Researcher: The target is the archaeal DNA-directed RNA polymerase subunit Rpo11: MPVKVLARDANELRVRFIGESHTSLQILRERLNSDKGVDYANYFPGHPDLDEPEFFIRTKGKNDPAKILKKLIGDIQGDFSGIKL

The starting antibody Fv is: VH: EVQLLESGGGLVQPGGSLRLSCAASGFTFSTYRMSWVRQAPGKGLEWVSSISDDGDDTYYADSVKGRFTISRDNSKNTLYLQMNSLRAEDTAVYYCARKPPFMDLSPKSGYVWGQGTTVTVSS VL: QAVLTQPASLSASPGASASLTCTLRSGFDVEEYLIYWYQQKPGSPPQYLLRYLSESLKQQGSGVPSRFSGSKDASANAGILLISGLQSEDEADYYCMISSIDSEVFGGGTKLTVL

This is the structural model for those sequences.
Amino acid sequence: MPVKVLARDANELRVRFIGESHTSLQILRERLNSDKGVDYANYFPGHPDLDEPEFFIRTKGKNDPAKILKKLIGDIQGDFSGIKL
Amino acid sequence: EVQLLESGGGLVQPGGSLRLSCAASGFTFSTYRMSWVRQAPGKGLEWVSSISDDGDDTYYADSVKGRFTISRDNSKNTLYLQMNSLRAEDTAVYYCARKPPFMDLSPKSGYVWGQGTTVTVSS
Amino acid sequence: QAVLTQPASLSASPGASASLTCTLRSGFDVEEYLIYWYQQKPGSPPQYLLRYLSESLKQQGSGVPSRFSGSKDASANAGILLISGLQSEDEADYYCMISSIDSEVFGGGTKLTVL
Repeated sequence: MPVKVLARDANELRVRFIGESHTSLQILRERLNSDKGVDYANYFPGHPDLDEPEFFIRTKGKNDPAKILKKLIGDIQGDFSGIKL
Repeated sequence: EVQLLESGGGLVQPGGSLRLSCAASGFTFSTYRMSWVRQAPGKGLEWVSSISDDGDDTYYADSVKGRFTISRDNSKNTLYLQMNSLRAEDTAVYYCARKPPFMDLSPKSGYVWGQGTTVTVSS
Repeated sequence: QAVLTQPASLSASPGASASLTCTLRSGFDVEEYLIYWYQQKPGSPPQYLLRYLSESLKQQGSGVPSRFSGSKDASANAGILLISGLQSEDEADYYCMISSIDSEVFGGGTKLTVL
């Protein structure tokens, strides 16, 4: 999943995903919000200019939102690569 | 009108304690991260401590860890700083500050400073 | 450790422009950080000026004149506060700040003299 960090401020992170489906982003949102280190996560499905979707993540405590995001992206990619179609 | 009003500063001997208060008004206090920032005489701004909107997460500068405790009472719209084991280098004006959420760019959500309260740690 | 570096002083003439820089330490990418700017006059608390990430993601403080604006110089890894049409009341100390996960970091401040 190509991802660009757009902004960091305190425990808050904004990123842009390149070429990801709405279904994949819904799965990521659910996993982020289930993570003990995440306070809140959501995404914006796109802008009228066909901009790629953007994700917002706020963490609890000293949890690094970028590290949590990277871990969960890796978990999702592993789950999908195990599926044979 | 957004206001932050600090109190509880004063003269104290080294090793002593003080509790600072910051009364907030004109905004929904419970939705904002808050900070204490200090300024020693003739010096720049130094972050001291921050607390999450619900009070569950606290953060401290290395220079105050173990001596200072930040807390908040959202039912009273009040931020606190308990300062123990005070040292001469803690002498400063202490400001209460409201940090806006990074996603909220509305005019009402800006960063806000209090007027400050002076702490002097001297024999 | 995150370190913000500001020049200690800057002088400029009335009516001119001043560019105040806030350089992030190697290992931090200025493009990824929301840069906060504050003005402080002697004997007064700091005043919030603005915060800047990009032209699409910025906030002017309430009542702050539009001649104050933020920008970035990515090649220098620096945030910039631009003050155009300098007036004598702009003479003050200026601080930048970023927030990381468990701390806030202020620059050392720049004393702007208008002469």

Where do they meet?

Modeller: The site covers target residues Val5 to Arg14, two strands joined by a turn, plus Phe44, Phe56 and the loop around Lys62. HC and LC mark the antibody's heavy and light chains, each numbered sequentially, and unprefixed residues are the target's. All structures and outcomes here are computed, and none is backed by experiment.

Researcher: What does LC Ser99→Gly do in CDR-L3?

Modeller: The serine rests against Ala10, and their backbones share a hydrogen bond. The mutant comes out behind the start in the prediction. It has no reliable placement on the target, perhaps because glycine loosens the loop in this background.

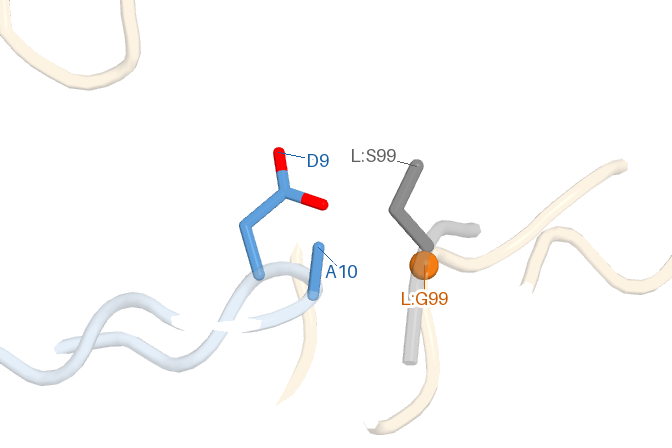
LC Ser99→Gly, with the old side chain gray, the new residue orange, and target Asp9 and Ala10 blue. These views use one predicted model apiece and draw its polar contacts as dashes; the description keeps to bonds found in a majority of the models.

Researcher: And HC Lys99→Glu in CDR-H3?

Modeller: The lysine forms a salt bridge with Asp9. Reversing its charge is predicted to impair binding. No dependable complex emerges, plausibly because the two carboxylates repel.

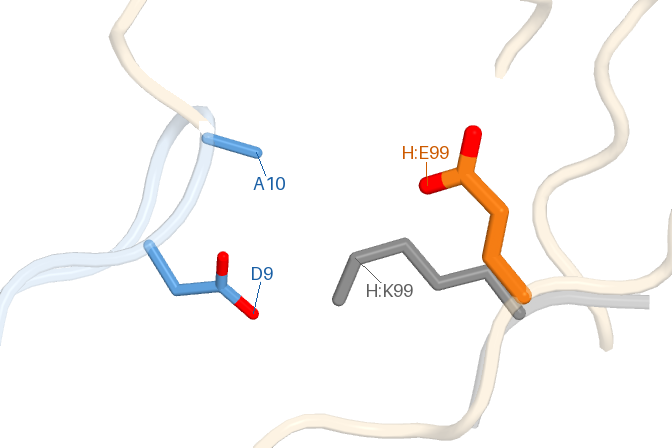
HC Lys99→Glu beside target Asp9 and Ala10.

Researcher: What about HC Arg33→Phe in CDR-H1?

Modeller: The arginine only grazes Ala10 and Asn11. The predicted effect is strongly negative, leaving the docking uncertain. Such slight contacts do not explain so large a loss.

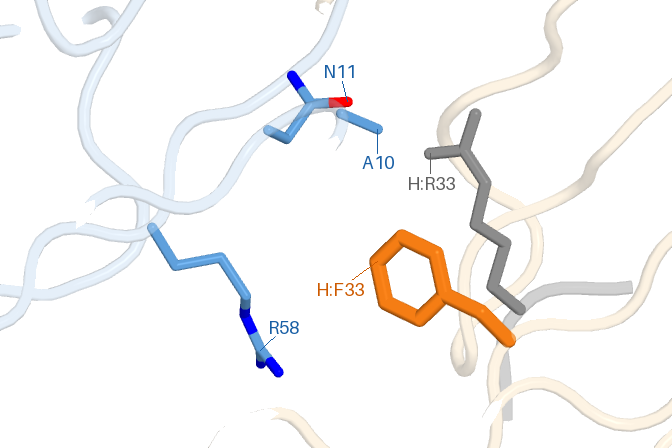
HC Arg33→Phe with target Ala10, Asn11 and Arg58.

Researcher: How does LC Leu34→Lys fare in CDR-L1?

Modeller: The leucine lies against Asp9. Lysine is computed to be very unfavorable, with no settled binding mode. Although an acid is nearby, this spot may need leucine's shape more than another charge.

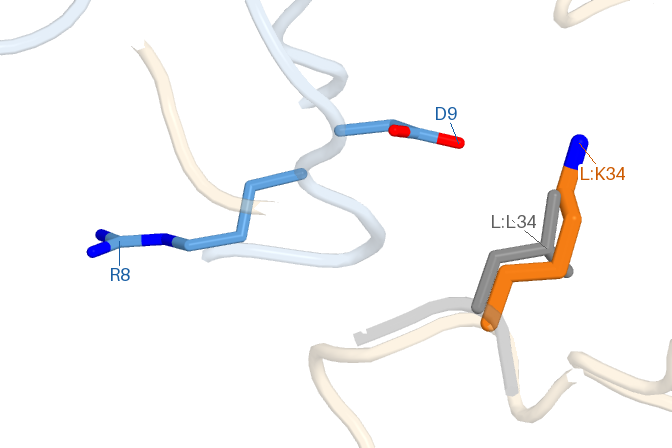
LC Leu34→Lys near target Arg8 and Asp9.

Researcher: And LC Tyr36→Asn, in the same loop?

Modeller: The tyrosine both packs against Asp9 and hydrogen-bonds to it. Asparagine is predicted to be harmful, and gives no trustworthy complex. It can donate a hydrogen bond but is probably too short to reach.

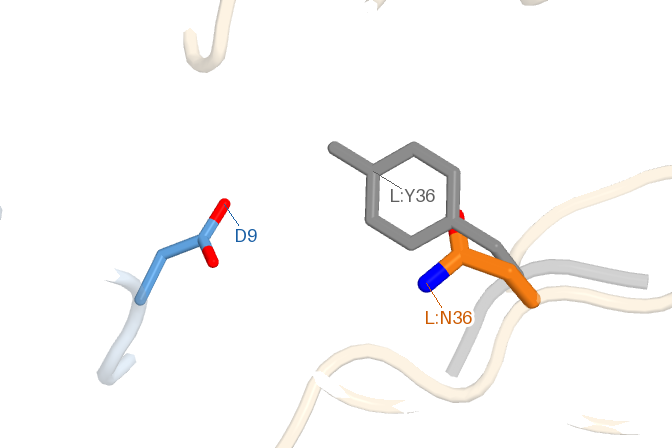
LC Tyr36→Asn beside target Asp9.

Researcher: What about LC Tyr36→Ala?

Modeller: The same Asp9 contacts are at stake, and this mutant comes out far behind in the prediction. Its placement is unresolved, likely because both ring and polar group are gone. The start remains the current lead.

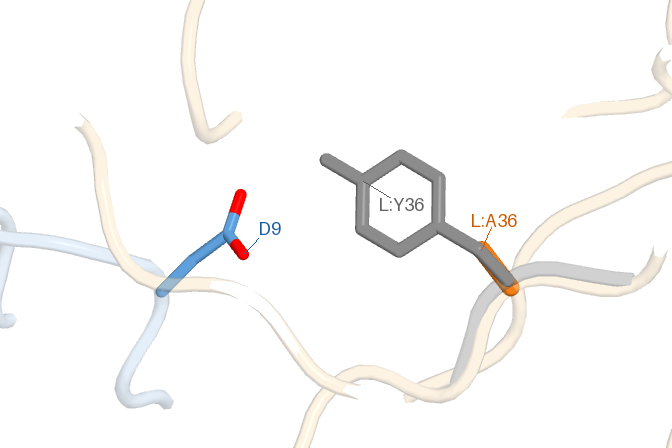
LC Tyr36→Ala, overlaid on the earlier pose, with target Asp9.

Researcher: What does LC Leu57→Phe do in CDR-L2?

Modeller: The leucine just brushes Arg14. The replacement is predicted to be harmless but no help, so it is not kept. The ring packs against Arg14 while HC Phe102 loses its backbone hydrogen bond to Glu12, and these changes may cancel.

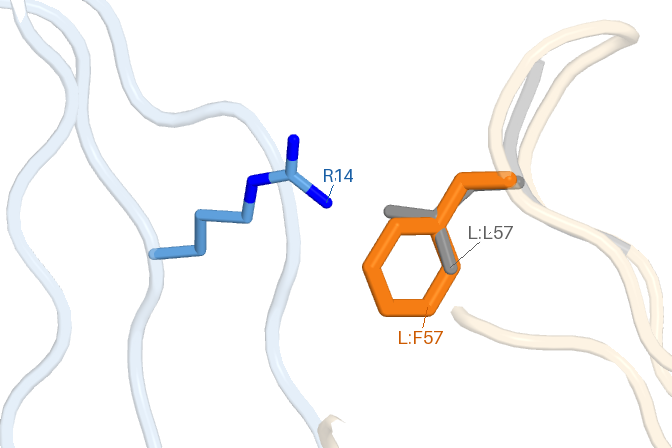
LC Leu57→Phe beside target Arg14.

Researcher: And HC Phe102→Met in CDR-H3?

Modeller: Besides that bond, the phenylalanine touches Ala7, Asp9, Glu12, Arg14 and Phe56. Methionine is predicted to improve binding, making this the current lead. It trades Arg14 for Arg8 and Leu13 and keeps the rest. HC Arg33 now packs against Ala10, and LC Leu34 gains a backbone hydrogen bond with Arg8. A flexible side chain may let the target's strand settle closer.

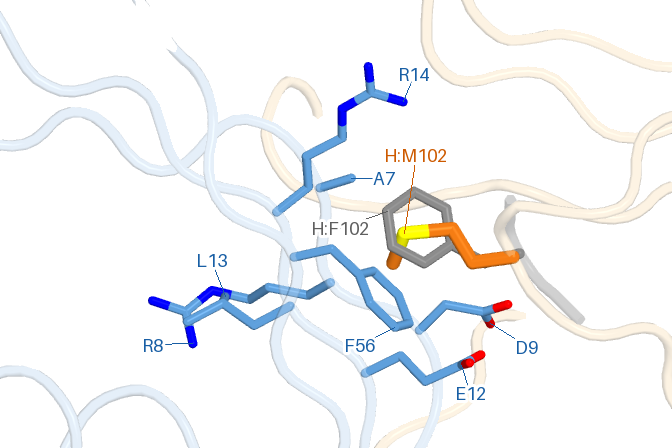
HC Phe102→Met among target Ala7, Arg8, Asp9, Glu12, Leu13, Arg14 and Phe56.

Researcher: On that background, what does LC Glu32→Trp do?

Modeller: This CDR-L1 glutamate touches Val5 and Arg8, holding the latter by a salt bridge and a backbone hydrogen bond. Tryptophan is computed to be highly unfavorable. No convincing complex forms, which could reflect lost charge, added bulk or both.

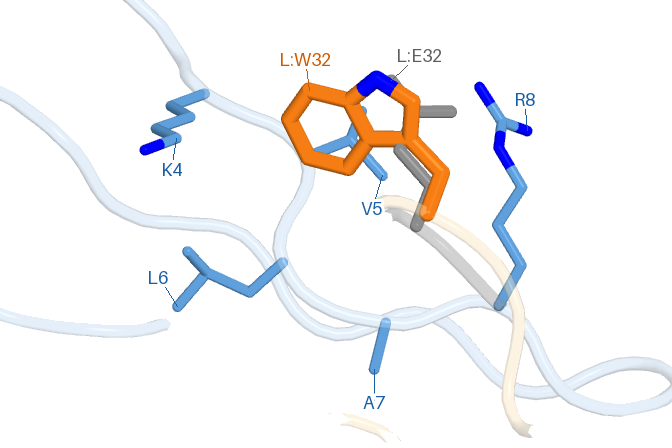
LC Glu32→Trp, overlaid on the earlier pose, with target Lys4 through Arg8.

Researcher: And LC Glu32→Met?

Modeller: It replaces the same partner of Val5 and Arg8, and the predicted effect is again strongly negative. The docking is uncertain even with this slimmer residue, suggesting that the charge matters.

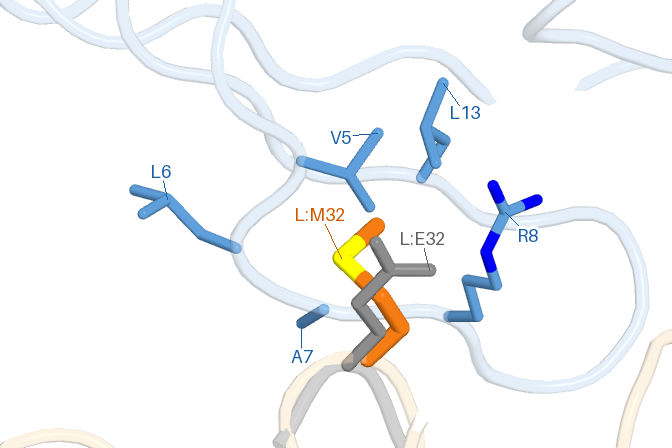
LC Glu32→Met, overlaid on the earlier pose, with target Val5 through Arg8 and Leu13.

Researcher: What about LC Ser99→Lys?

Modeller: The serine has its packing and backbone bond with Ala10. Lysine comes out behind the current lead in the prediction. It keeps both and forms a salt bridge with Asp9, but HC Lys99 loses its own. The recently gained contacts of HC Arg33 and LC Leu34 also go. The two lysines seem to compete for one carboxylate.

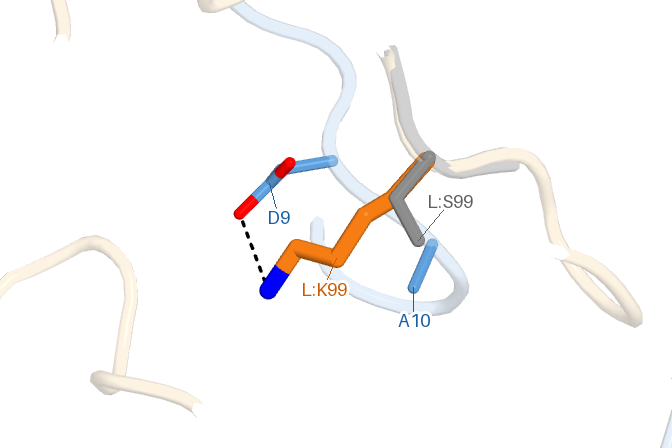
LC Ser99→Lys with target Asp9 and Ala10.

Researcher: And LC Tyr36→Arg?

Modeller: The tyrosine supplies packing and a hydrogen bond at Asp9. Arginine is predicted to impair binding. It makes a salt bridge instead, while HC Met102 loses Leu13 and Phe56, and LC Leu34 its bond to Arg8. Accommodating the charge pair probably disturbs the surrounding fit.

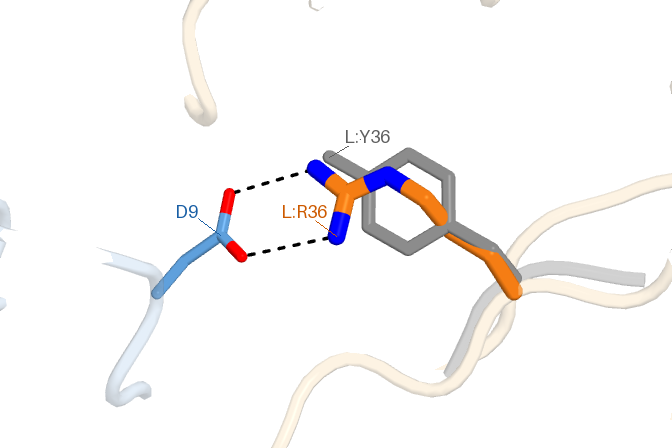
LC Tyr36→Arg beside target Asp9.

Researcher: How does LC Ser100→Leu fare in CDR-L3?

Modeller: This serine scarcely reaches Ala10 and Asn11. The predicted effect is positive, and the mutant becomes the current lead. Leucine only skims Ala10, and LC Ile101 loses a backbone hydrogen bond to that residue, so the contacts leave the gain unexplained.

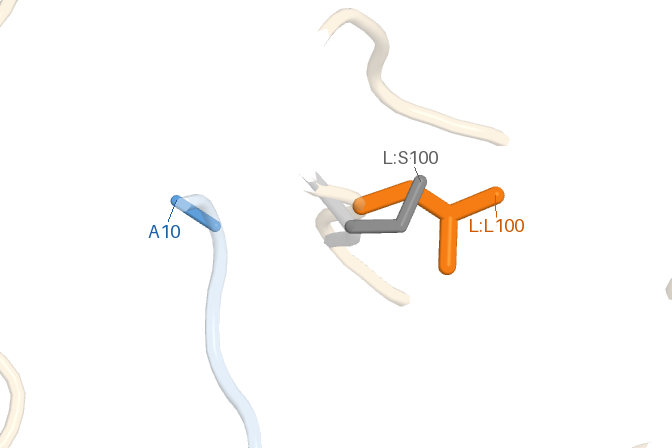
LC Ser100→Leu near target Ala10.

Researcher: What about HC Ser109→Gly, LC Leu53→Asn and LC Ser99→Gly together?

Modeller: HC Ser109 in CDR-H3 has no lasting target contact, LC Leu53 in CDR-L2 touches Leu6 and Ala7, and LC Ser99 holds Ala10. The combination is computed to be favorable, and all three enter the current lead.

LC Asn53 still touches Ala7 and hydrogen-bonds to the Leu6 backbone, plausibly satisfying an exposed strand edge. LC Gly99 keeps only the backbone bond, and HC Gly109 makes no steady contact. HC Met103 gains Phe44, while HC Met102 loses Leu13. No single replacement can take the credit, and LC Gly99, unfavorable alone earlier, may simply be tolerated here.

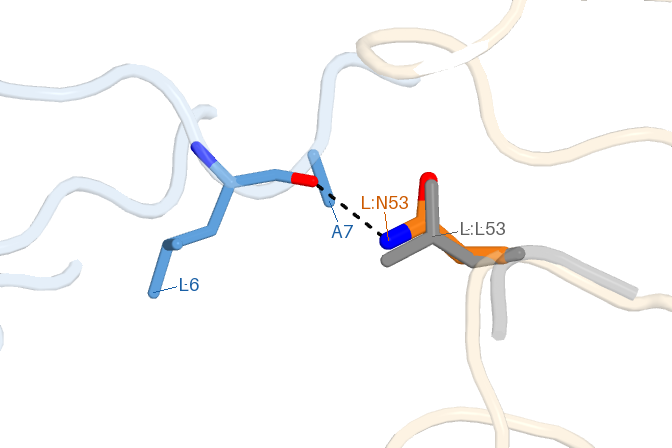
LC Leu53→Asn with target Leu6 and Ala7.

Researcher: What does HC Met102→Tyr do?

Modeller: The methionine now touches Ala7, Arg8, Asp9, Glu12 and Phe56. Tyrosine is predicted to be harmful. It retains Glu12 and Phe56 and hydrogen-bonds to Arg14, but leaves Ala7 through Asp9. Its rigid ring apparently fits that strand less well.

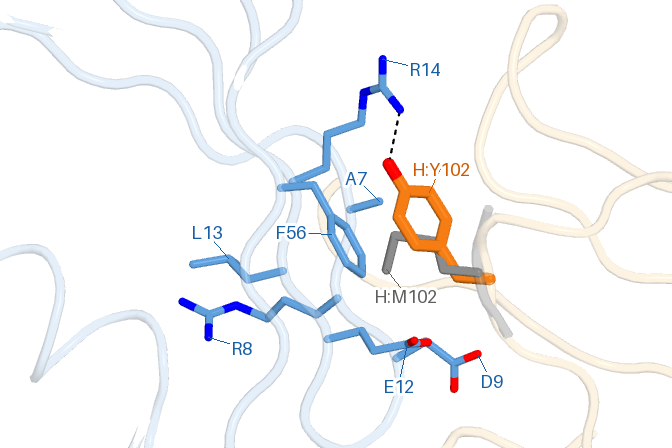
HC Met102→Tyr among target Ala7 through Asp9, Glu12 through Arg14, and Phe56.

Researcher: And HC Met102→Ile?

Modeller: Starting from those same contacts, this mutant comes out behind in the prediction. Isoleucine keeps all but Arg8, and HC Tyr59 loses its packing against Lys62. A shorter, branched chain may lack the reach.

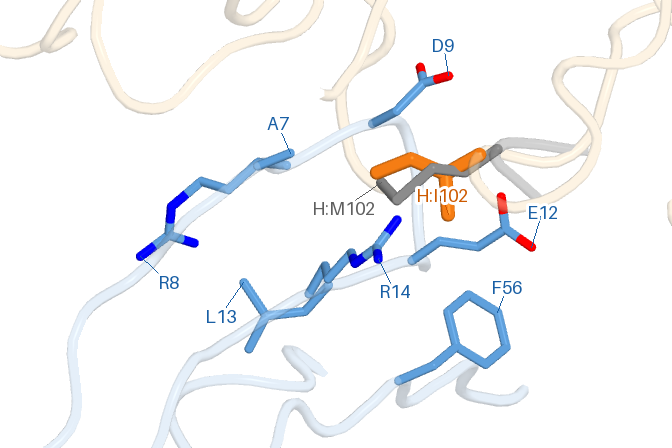
HC Met102→Ile among target Ala7 through Asp9, Glu12 through Arg14, and Phe56.

Researcher: What about combining HC Pro101→Tyr, LC Glu32→Val and LC Asp102→Tyr?

Modeller: The CDR-H3 proline grazes Glu12, the glutamate holds Val5 and Arg8, and the CDR-L3 aspartate lies against Lys62. The set is predicted to impair binding severely. The antibody sits differently, with HC Tyr101 on Arg14 and Phe56, LC Val32 on His22 and Pro45, and LC Tyr102 on Asp51. Losing the Arg8 salt bridge may contribute, but the three effects cannot be separated.

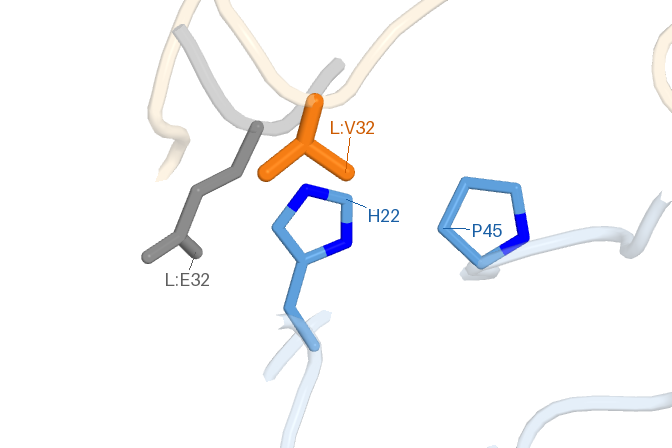
LC Glu32→Val, with the two binders superimposed, near target His22 and Pro45.

Researcher: Which design is best overall?

Modeller: The one carrying HC Phe102→Met, HC Ser109→Gly, LC Leu53→Asn, LC Ser99→Gly and LC Ser100→Leu. It comes out far ahead of the start in the prediction, with a confidently modelled interface.

Its sequence is: VH: EVQLLESGGGLVQPGGSLRLSCAASGFTFSTYRMSWVRQAPGKGLEWVSSISDDGDDTYYADSVKGRFTISRDNSKNTLYLQMNSLRAEDTAVYYCARKPPMMDLSPKGGYVWGQGTTVTVSS VL: QAVLTQPASLSASPGASASLTCTLRSGFDVEEYLIYWYQQKPGSPPQYLLRYNSESLKQQGSGVPSRFSGSKDASANAGILLISGLQSEDEADYYCMIGLIDSEVFGGGTKLTVL

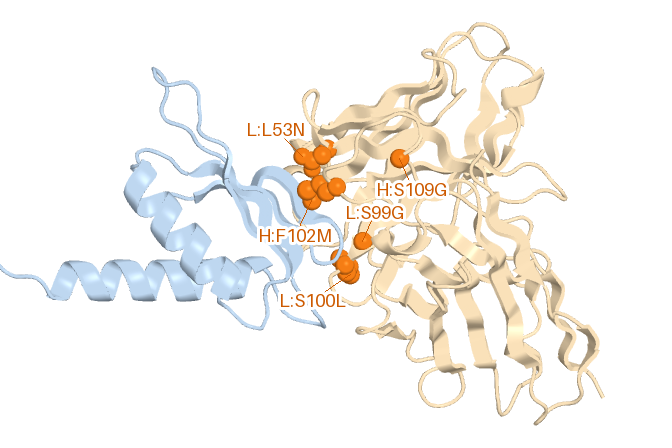
The whole final complex, target pale blue and binder pale orange, with side chains that differ from the start as orange spheres.

Researcher: What does this target want from a binder?

Modeller: The predictions favor a close fit from Leu6 to Ala10. Arg8 pairs with an acid at LC 32, while Asp9 takes lysine at HC 99, tyrosine at LC 36 and leucine at LC 34. The backbones of LC 32, 34 and 99 hydrogen-bond to the target's backbone, as does LC Asn53, favored as part of a combination. Flexible, unbranched methionine suits HC 102, and arginine at HC 33 and leucine at LC 100 are preferred for unclear reasons. Around this core, HC Met103 covers Phe44 and Phe56, while HC Asp57, HC Tyr59, LC Ile101 and LC Asp102 meet the Lys62 loop.

The predictions argue against removing the acid at LC 32, shortening LC 36, putting a ring or branch at HC 102, and facing Asp9 with either an acid or extra positive charges, since a new salt bridge there can cost more than it adds.